Mutating a helical minibinder against an mRNA interferase

The target was an mRNA interferase from the Terrabacteria group, possibly a single domain of it, and the starting design was a 74-residue minibinder. All structures and outcomes here were computed rather than measured, with changes in binding reflecting how a structure prediction model judged each variant's interface.

Target sequence: MRKGEIWLINLDPTIGAEIRKTRPAVIVNDDAIGILPLRVIVPFTDWKDRYSVAPWMVKVEPHAGNGLAKTSAADAFQIRSLSTERIINRLGTLSSYKLEEILNAIESVLGR

Starting design: MSEEEKKRKEFEEKMKEYKKILKEAFKEGASESEIREIIQNNGQELFQLIAFLYGDEGKEEFSEEMIDFLEENQ

Predicted starting complex, target first:
Amino acid sequence: MRKGEIWLINLDPTIGAEIRKTRPAVIVNDDAIGILPLRVIVPFTDWKDRYSVAPWMVKVEPHAGNGLAKTSAADAFQIRSLSTERIINRLGTLSSYKLEEILNAIESVLGR
Amino acid sequence: MSEEEKKRKEFEEKMKEYKKILKEAFKEGASESEIREIIQNNGQELFQLIAFLYGDEGKEEFSEEMIDFLEENQ
């Protein structure tokens, strides 16, 4: 699980139950914390054109390398840490350009 | 007053001021970069309050609410 990778994540309230709620997410934490059982992620949702007004929303088109099935929005306001137990399977990796765009969106939420 | 109630009043006041700043900027014809700067400079406090008061579910709702606001005022 490395920075810029897209993984399917478990968003169910209880770990260990049948998984019913999943969403793609990009890992945004520095790789140096990778020995911890935690990752910081930004989840994706379906892209809507009205999201273009928001600097915290980043449009990501499906691409051979990223594993997304449809045009998606990375929503930096929904940034969170989660247990690595919630990280299910790898979908792909963002381009460095798109990862930088998402990191800039995170700065608009958290500041420097 | 409880800590949570104090934070809710703080959130309401900051949200009102934040929206006022954005409305005035739109009225004055602020550029896209100027709007982004206002969001970056003022949104951080709101993010912290939302995370404290409403958790991860609140972050999703706030994102949609602010998008609605920006769309209505452009």
């Amino acid at each position: 699980m490395r920075k810029g990778e897209i993984w399917l994540i478990n968003l169910d309230p209880t770990i260990g139950a049948e998984i019913r709620k999943t969403r793609p997410a990009v890992i945004v934490n520095d790789d140096a914390i990778g020995i911890l059982p935690l990752r910081v992620i930004v989840p994706f949702t379906d892209w809507k054109d009205r999201y273009s007004v928001a600097p915290w929303m980043v449009k990501v088109e499906p691409h051979a390398g990223n594993g997304l099935a449809k045009t998606s929005a990375a929503d930096a306001f929904q940034i969170r840490s989660l247990s690595t137990e919630r990280i299910i399977n790898r979908l792909g990796t963002l381009s460095s350009y798109k990862l930088e765009e998402i990191l800039n969106a995170i700065e608009s939420v958290l500041g420097r | 007053m409880s800590e949570e109630e104090k934070k809710r009043k703080e959130f309401e006041e900051k949200m009102k001021e934040y929206k006022k700043i954005l409305k005035e900027a739109f009225k004055e014809g602020a550029s896209e970069s100027e709007i982004r700067e206002i969001i970056q400079n003022n949104g951080q406090e709101l993010f912290q309050l939302i995370a404290f008061l409403y958790g991860d579910e609140g972050k999703e709702e706030f994102s949609e609410e602010m998008i609605d606001f920006l769309e209505e005022n452009q």

The binder met the target with its second and third helices. Helix 2 ran from target P55 and W56 to the target's C-terminal end, where binder F47 lay against target F77, I79, V109 and L110. Helix 3 crossed target F77 and W56 and placed binder I67 among target R50, Y51, A54, W56 and M57. Acidic binder side chains paired with arginines: E60 with target R23, and E64, D68 and E71 with target R50. Every mutation below was made in the binder.

The first mutant combined R36L, F62E and S63D, and it ranked lower than the starting design. Binder R36 had rested on target P55 and binder F62 on target F77, while binder S63 had hydrogen-bonded to target W56 and D75. The mutant could not be docked with confidence. New negative charges near an aromatic ring and an aspartate were plausibly unwelcome, though no mutation was tested alone.

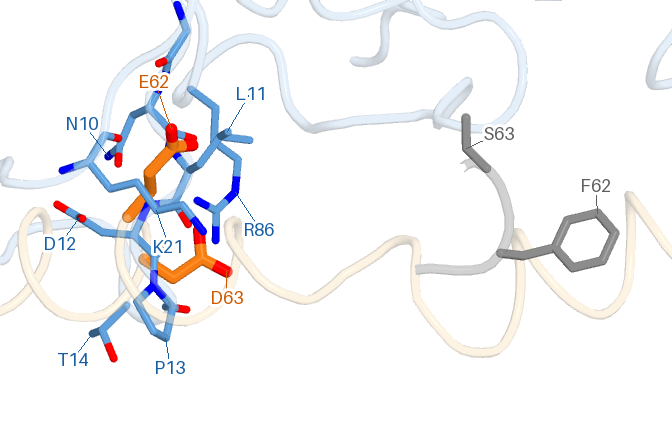
S63D and F62E laid onto the earlier pose near target I9 to T14, K21 and R86, with old side chains gray, new ones orange and target residues blue. Dashes in these pictures mark polar contacts in a single prediction; some don't hold up in repeat predictions, and the text doesn't count them.

With Q44P, F47R and M66F, predicted affinity was lower than at the start, and the binder's placement became uncertain. Binder Q44 had touched target L110 and G111, and binder M66 had touched target W56. Proline tends to disrupt a helix, and arginine would bring a charge into the hydrophobic patch that binder F47 had covered. Either could account for the loss, as could the bulkier residue at 66.

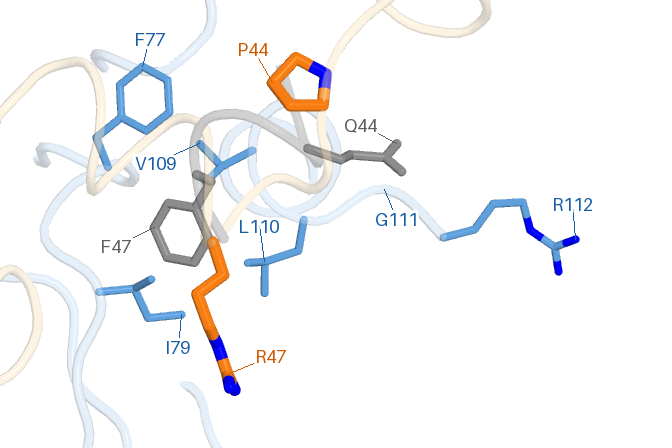
F47R and Q44P laid onto the earlier pose beside target F77, I79 and V109 to R112.

D68K on its own was predicted to bind more weakly than the starting design. It replaced the helix 3 aspartate that paired with target R50, and no reliable binding mode emerged. Lysine could not keep that salt bridge and would be expected to repel the arginine.

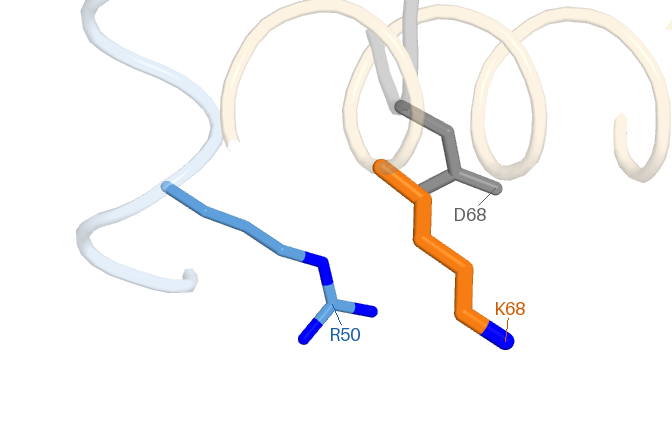
D68K and target R50.

A mutant carrying K59R, E64Q and D68E ranked below the start. Binder K59 had lain against target Q78 and hydrogen-bonded to the backbone of target I79, while binder E64 and D68 had both paired with target R50. These chemically mild swaps removed one charge and lengthened two side chains, and together they left the complex poorly defined.

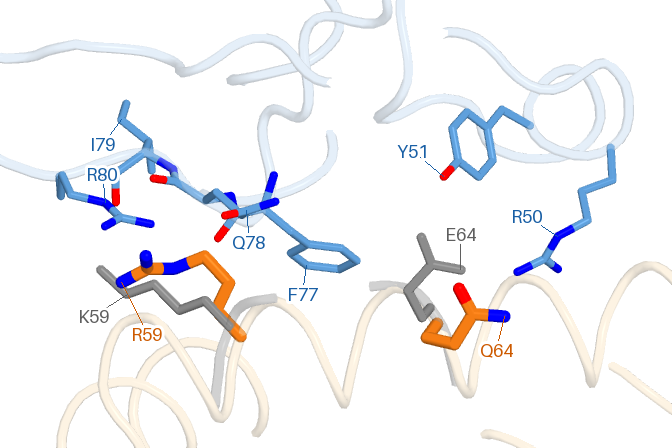
K59R and E64Q laid onto the earlier pose with target R50, Y51 and F77 to R80.

For D68L, predicted affinity was lower than the starting design's, with no dependable pose. Leucine suits a helix and carries no charge, so repulsion could not explain this result. Losing the salt bridge to target R50 was the likelier cause.

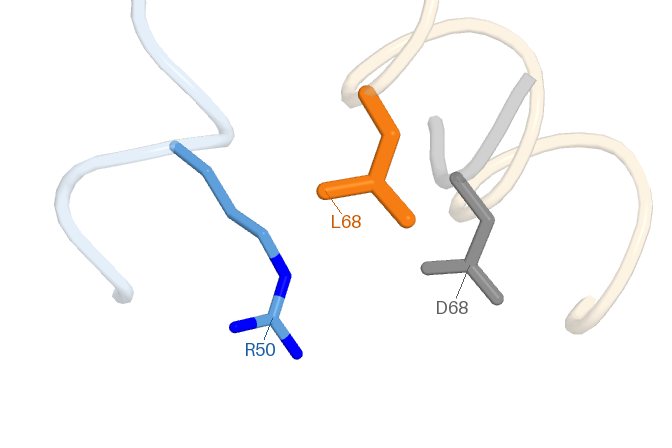
D68L and target R50.

G43L was predicted to bind much more tightly than the start and became the best design so far. The helix 2 glycine had only grazed target V109, whereas leucine reached target W56, F77, S108 and V109. It apparently filled an empty hydrophobic space, and it may also have steadied the helix. Elsewhere, binder Q40 gained a hydrogen bond to target S108 and binder E60 a salt bridge to target K21. Binder S63, L70 and Q74 lost their packing against target F77, W56 and V53, respectively. Subsequent mutants carried L43 unless they changed it.

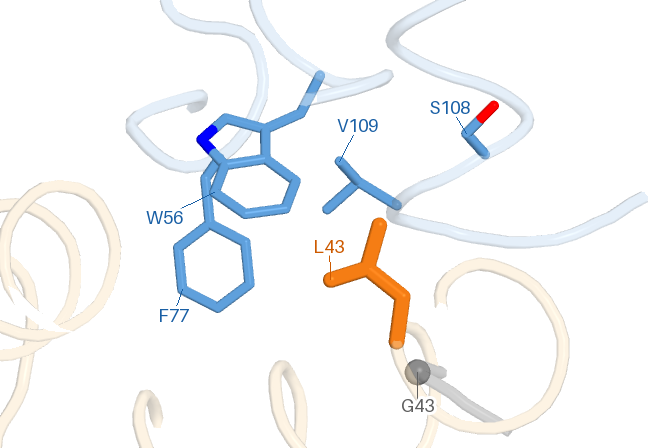
G43L among target W56, F77, S108 and V109.

Adding Q44G gave a mutant that ranked lower than the G43L design. Glutamine had packed against target L110 and G111, but glycine only skimmed target S108 to G111. Removing the side chain probably cost both surface contact and helix stability.

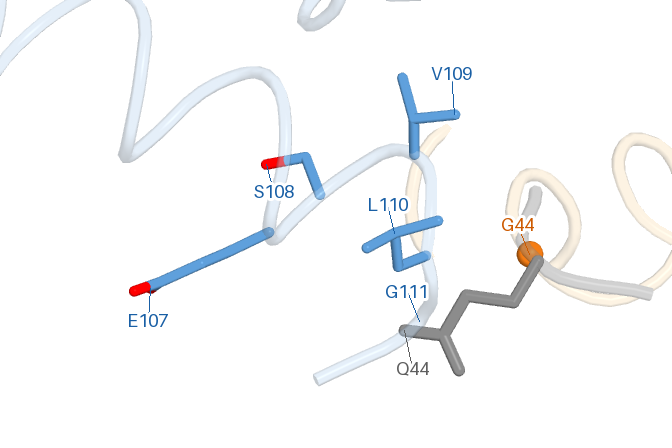
Q44G beside target E107 to G111.

With F62M, predicted affinity was far lower than for the best design so far. The binder's phenylalanine had leaned on target F77, and with methionine the binder found no convincing position. Hydrophobic character alone was apparently insufficient. The rigid ring may have supported the binder's own fold, since this modest contact hardly explained so large a drop.

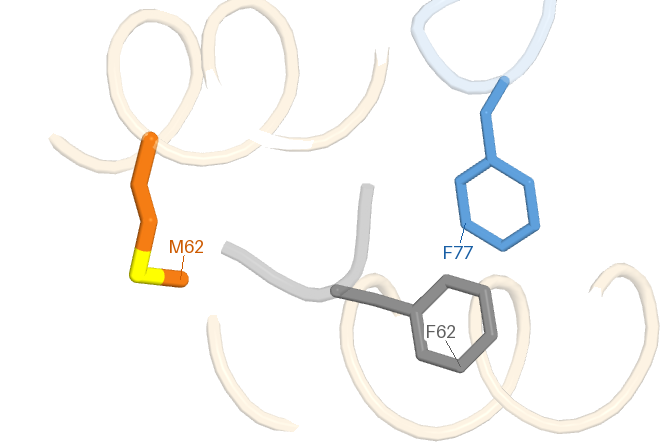
F62M laid onto the earlier pose next to target F77.

D68W ranked far below the G43L design and yielded no trustworthy complex. Tryptophan can stack against arginine, but that possibility did not appear to make up for the lost salt bridge to target R50.

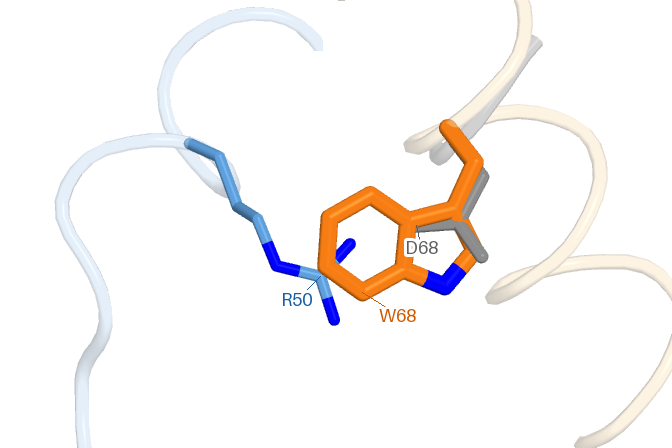
D68W laid onto the earlier pose next to target R50.

The combination of Y18F, E32K and E71V ranked far higher than the G43L design, and all three were carried forward in the new best design so far. Binder positions 18 and 32, in helices 1 and 2, made no consistent target contact before or after. At binder position 71, glutamate had lain against target R50, whereas valine met target V53, a good hydrophobic match. Meanwhile, binder L43 lost contact with target S108, and binder E60 with target K21. The valine offered the most visible explanation, but the other mutations could have acted through the fold or overall charge.

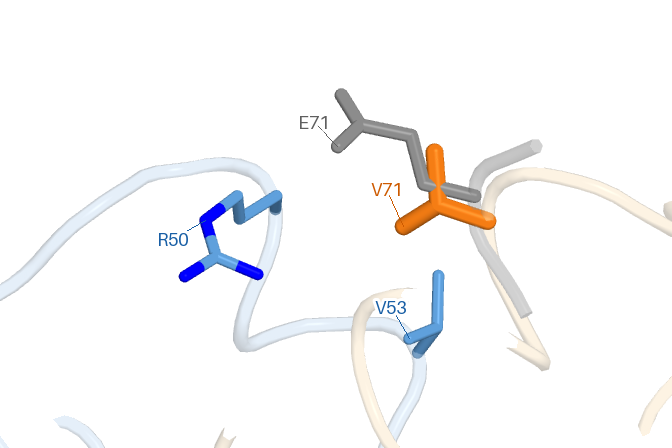
E71V with target R50 and V53.

E64L left predicted affinity about the same as that of the best design so far, and it was not kept. Leucine gave up the salt bridge to target R50 and the hydrogen bond to target Y51, but still packed against the tyrosine. Those polar bonds therefore seemed dispensable, perhaps because binder D68 remained to pair with the arginine.

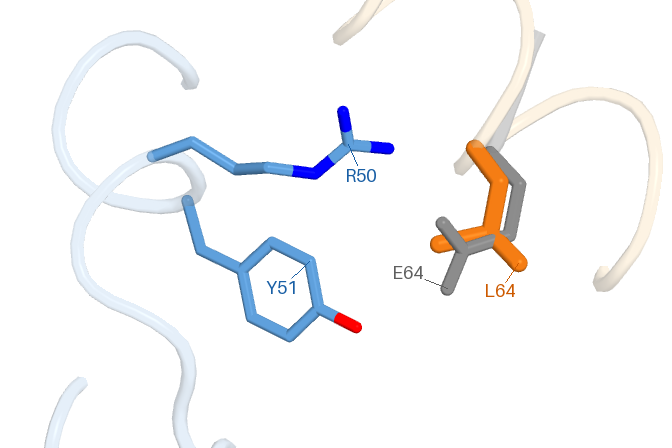
E64L with target R50 and Y51.

Together, R36M, I39F and E64Y were predicted to bind much more weakly than the best design so far. Binder R36 and I39 had sat on target P55, with I39 also touching target W56, and binder E64 had engaged target R50 and Y51. No clear pose remained. Since leucine had been tolerated at 64, the lost charge there was an unlikely sole cause, and the added rings may have crowded the interface.

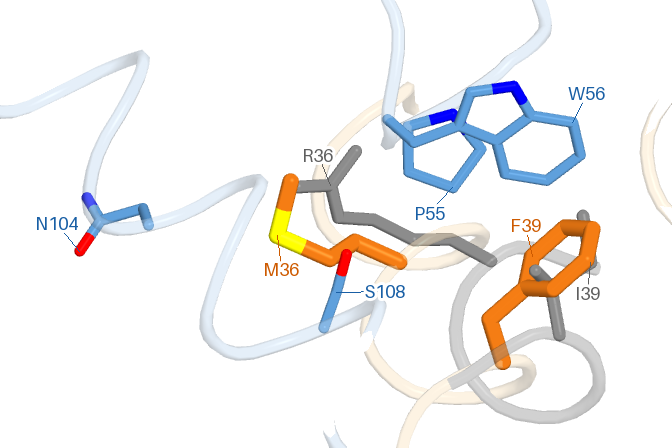
R36M and I39F with target P55, W56, N104 and S108.

D68Y ranked far lower than the best design so far, and its docking was unresolved. Tyrosine offered a ring and a hydroxyl but no negative charge for target R50. Like the lysine, leucine and tryptophan results, this suggested that the salt bridge mattered.

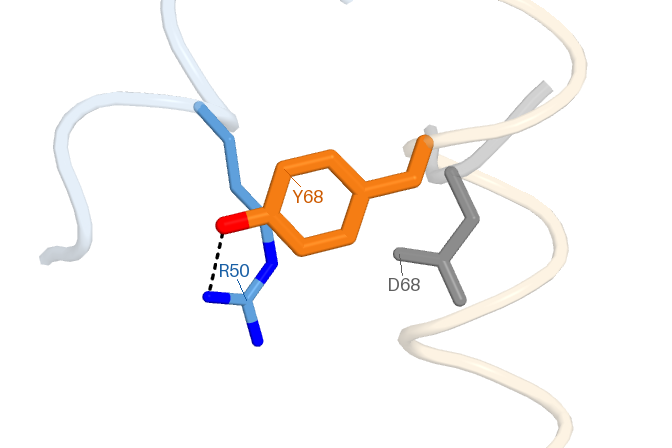
D68Y and target R50.

For L43S, D56N and K59Y, predicted affinity was much lower than for the best design so far, and the binder had no settled placement. Serine was too small and polar to reproduce leucine's packing on target W56, F77 and V109, making it a natural suspect. However, the mutant also neutralized binder D56 beside target R80 and removed the lysine that hydrogen-bonded to the backbone of target I79.

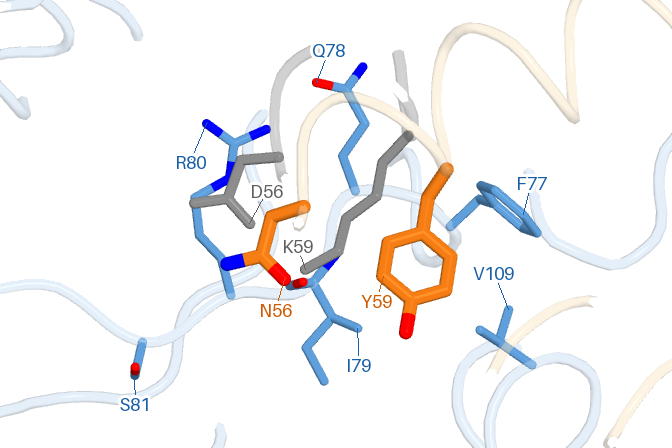
K59Y and D56N laid onto the earlier pose with target F77 to S81 and V109.

The mutant with R36K, F47Y and E60K ranked lower than the best design so far. Binder K36 still touched target P55. Binder Y47 kept the phenylalanine's hydrophobic partners and added a hydrogen bond to the backbone of target I79. Binder K60 still met target Q78, but the salt bridge to target R23 was gone. That charge reversal was a plausible cause, although burying the tyrosine's hydroxyl may also have carried a cost.

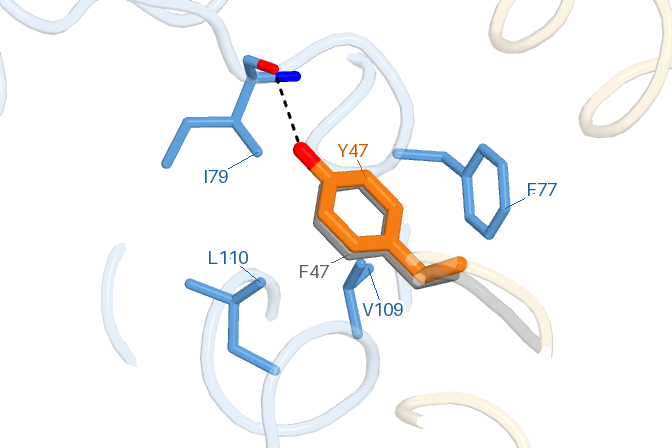
F47Y among target F77, I79, V109 and L110.

I39Y, D56E and Q74L together were predicted to bind far more weakly than the best design so far, leaving the binding mode in doubt. Binder D56 had touched target R80, and binder Q74, at the chain's end, had only brushed target V53. Tyrosine may have been too large for the isoleucine's place against target P55 and W56. That would fit the earlier mutant containing I39F, though neither ring was tested alone.

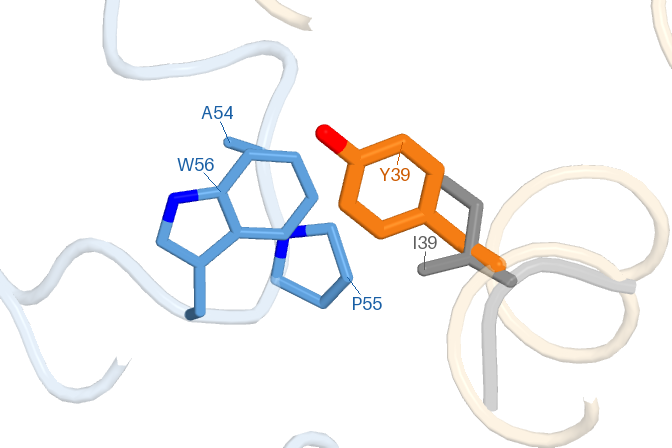
I39Y laid onto the earlier pose beside target A54, P55 and W56.

With S63W, predicted affinity fell far below that of the best design so far, and no credible pose was found. The small serine had fitted beside target F77 while hydrogen-bonding to target W56 and D75. Tryptophan probably could neither fit there nor reproduce those bonds.

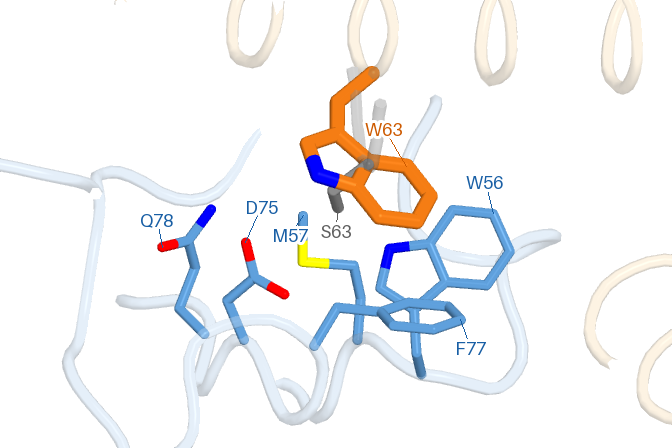
S63W with target W56, M57, D75, F77 and Q78.

A mutant with L43N, F62L and I67V ranked far lower than the best design so far and could not be placed reliably. Asparagine put a polar group where leucine had met target W56, F77 and V109. Valine shortened the side chain nestled among target R50, Y51, A54, W56 and M57. Binder F62 by then made only slight contact with target F77, but its ring was lost too. Any of these could have contributed.

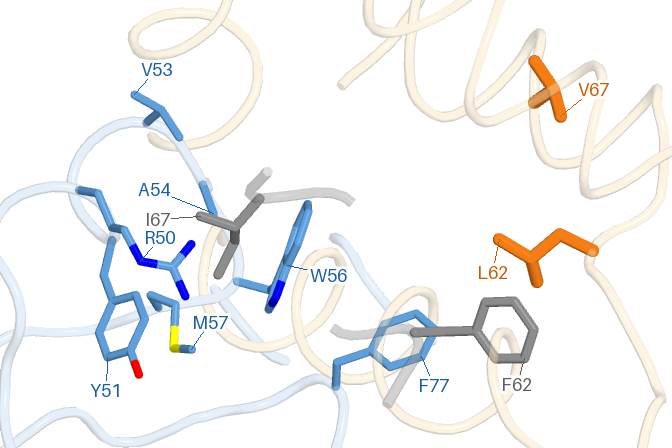
I67V and F62L laid onto the earlier pose with target R50, Y51, V53, A54, W56, M57 and F77.

The best design overall carried Y18F, E32K, G43L and E71V. It ranked far higher than the start, and its interface was predicted with confidence.

Final design: MSEEEKKRKEFEEKMKEFKKILKEAFKEGASKSEIREIIQNNLQELFQLIAFLYGDEGKEEFSEEMIDFLVENQ

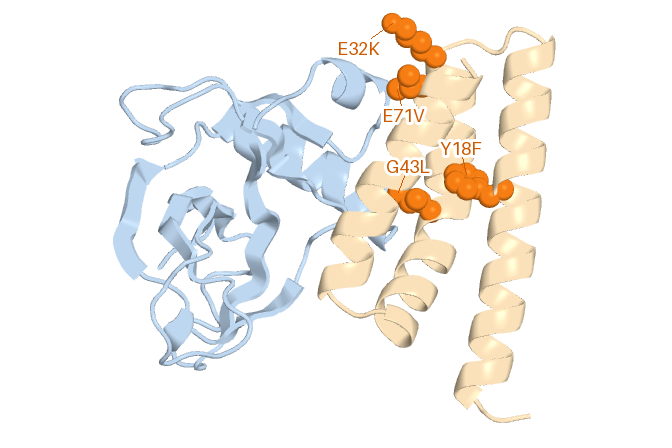
The final complex, with the target pale blue, the binder pale orange and side chains that differ from the start as orange spheres.

Against this target, the predictions favored covering the hydrophobic surface around target W56, F77 and V109. Leucine at binder position 43 had the clearest support, flanked by binder I39, F47 and I67, whose roles were inferred from contacts and combined mutants. Single mutations supported keeping a side chain such as glutamine at binder 44, phenylalanine at 62, a small hydrogen-bonding serine at 63, and aspartate at 68 facing target R50. More tentatively, the predictions favored glutamate at binder 60 for target R23 and valine at binder 71 for target V53, while binder 64 accepted either glutamate or leucine. They argued against losing the charge at 68 or adding bulk at 63 and, less directly, against aromatic rings at 39, polar residues at 43 and charges within the hydrophobic patch.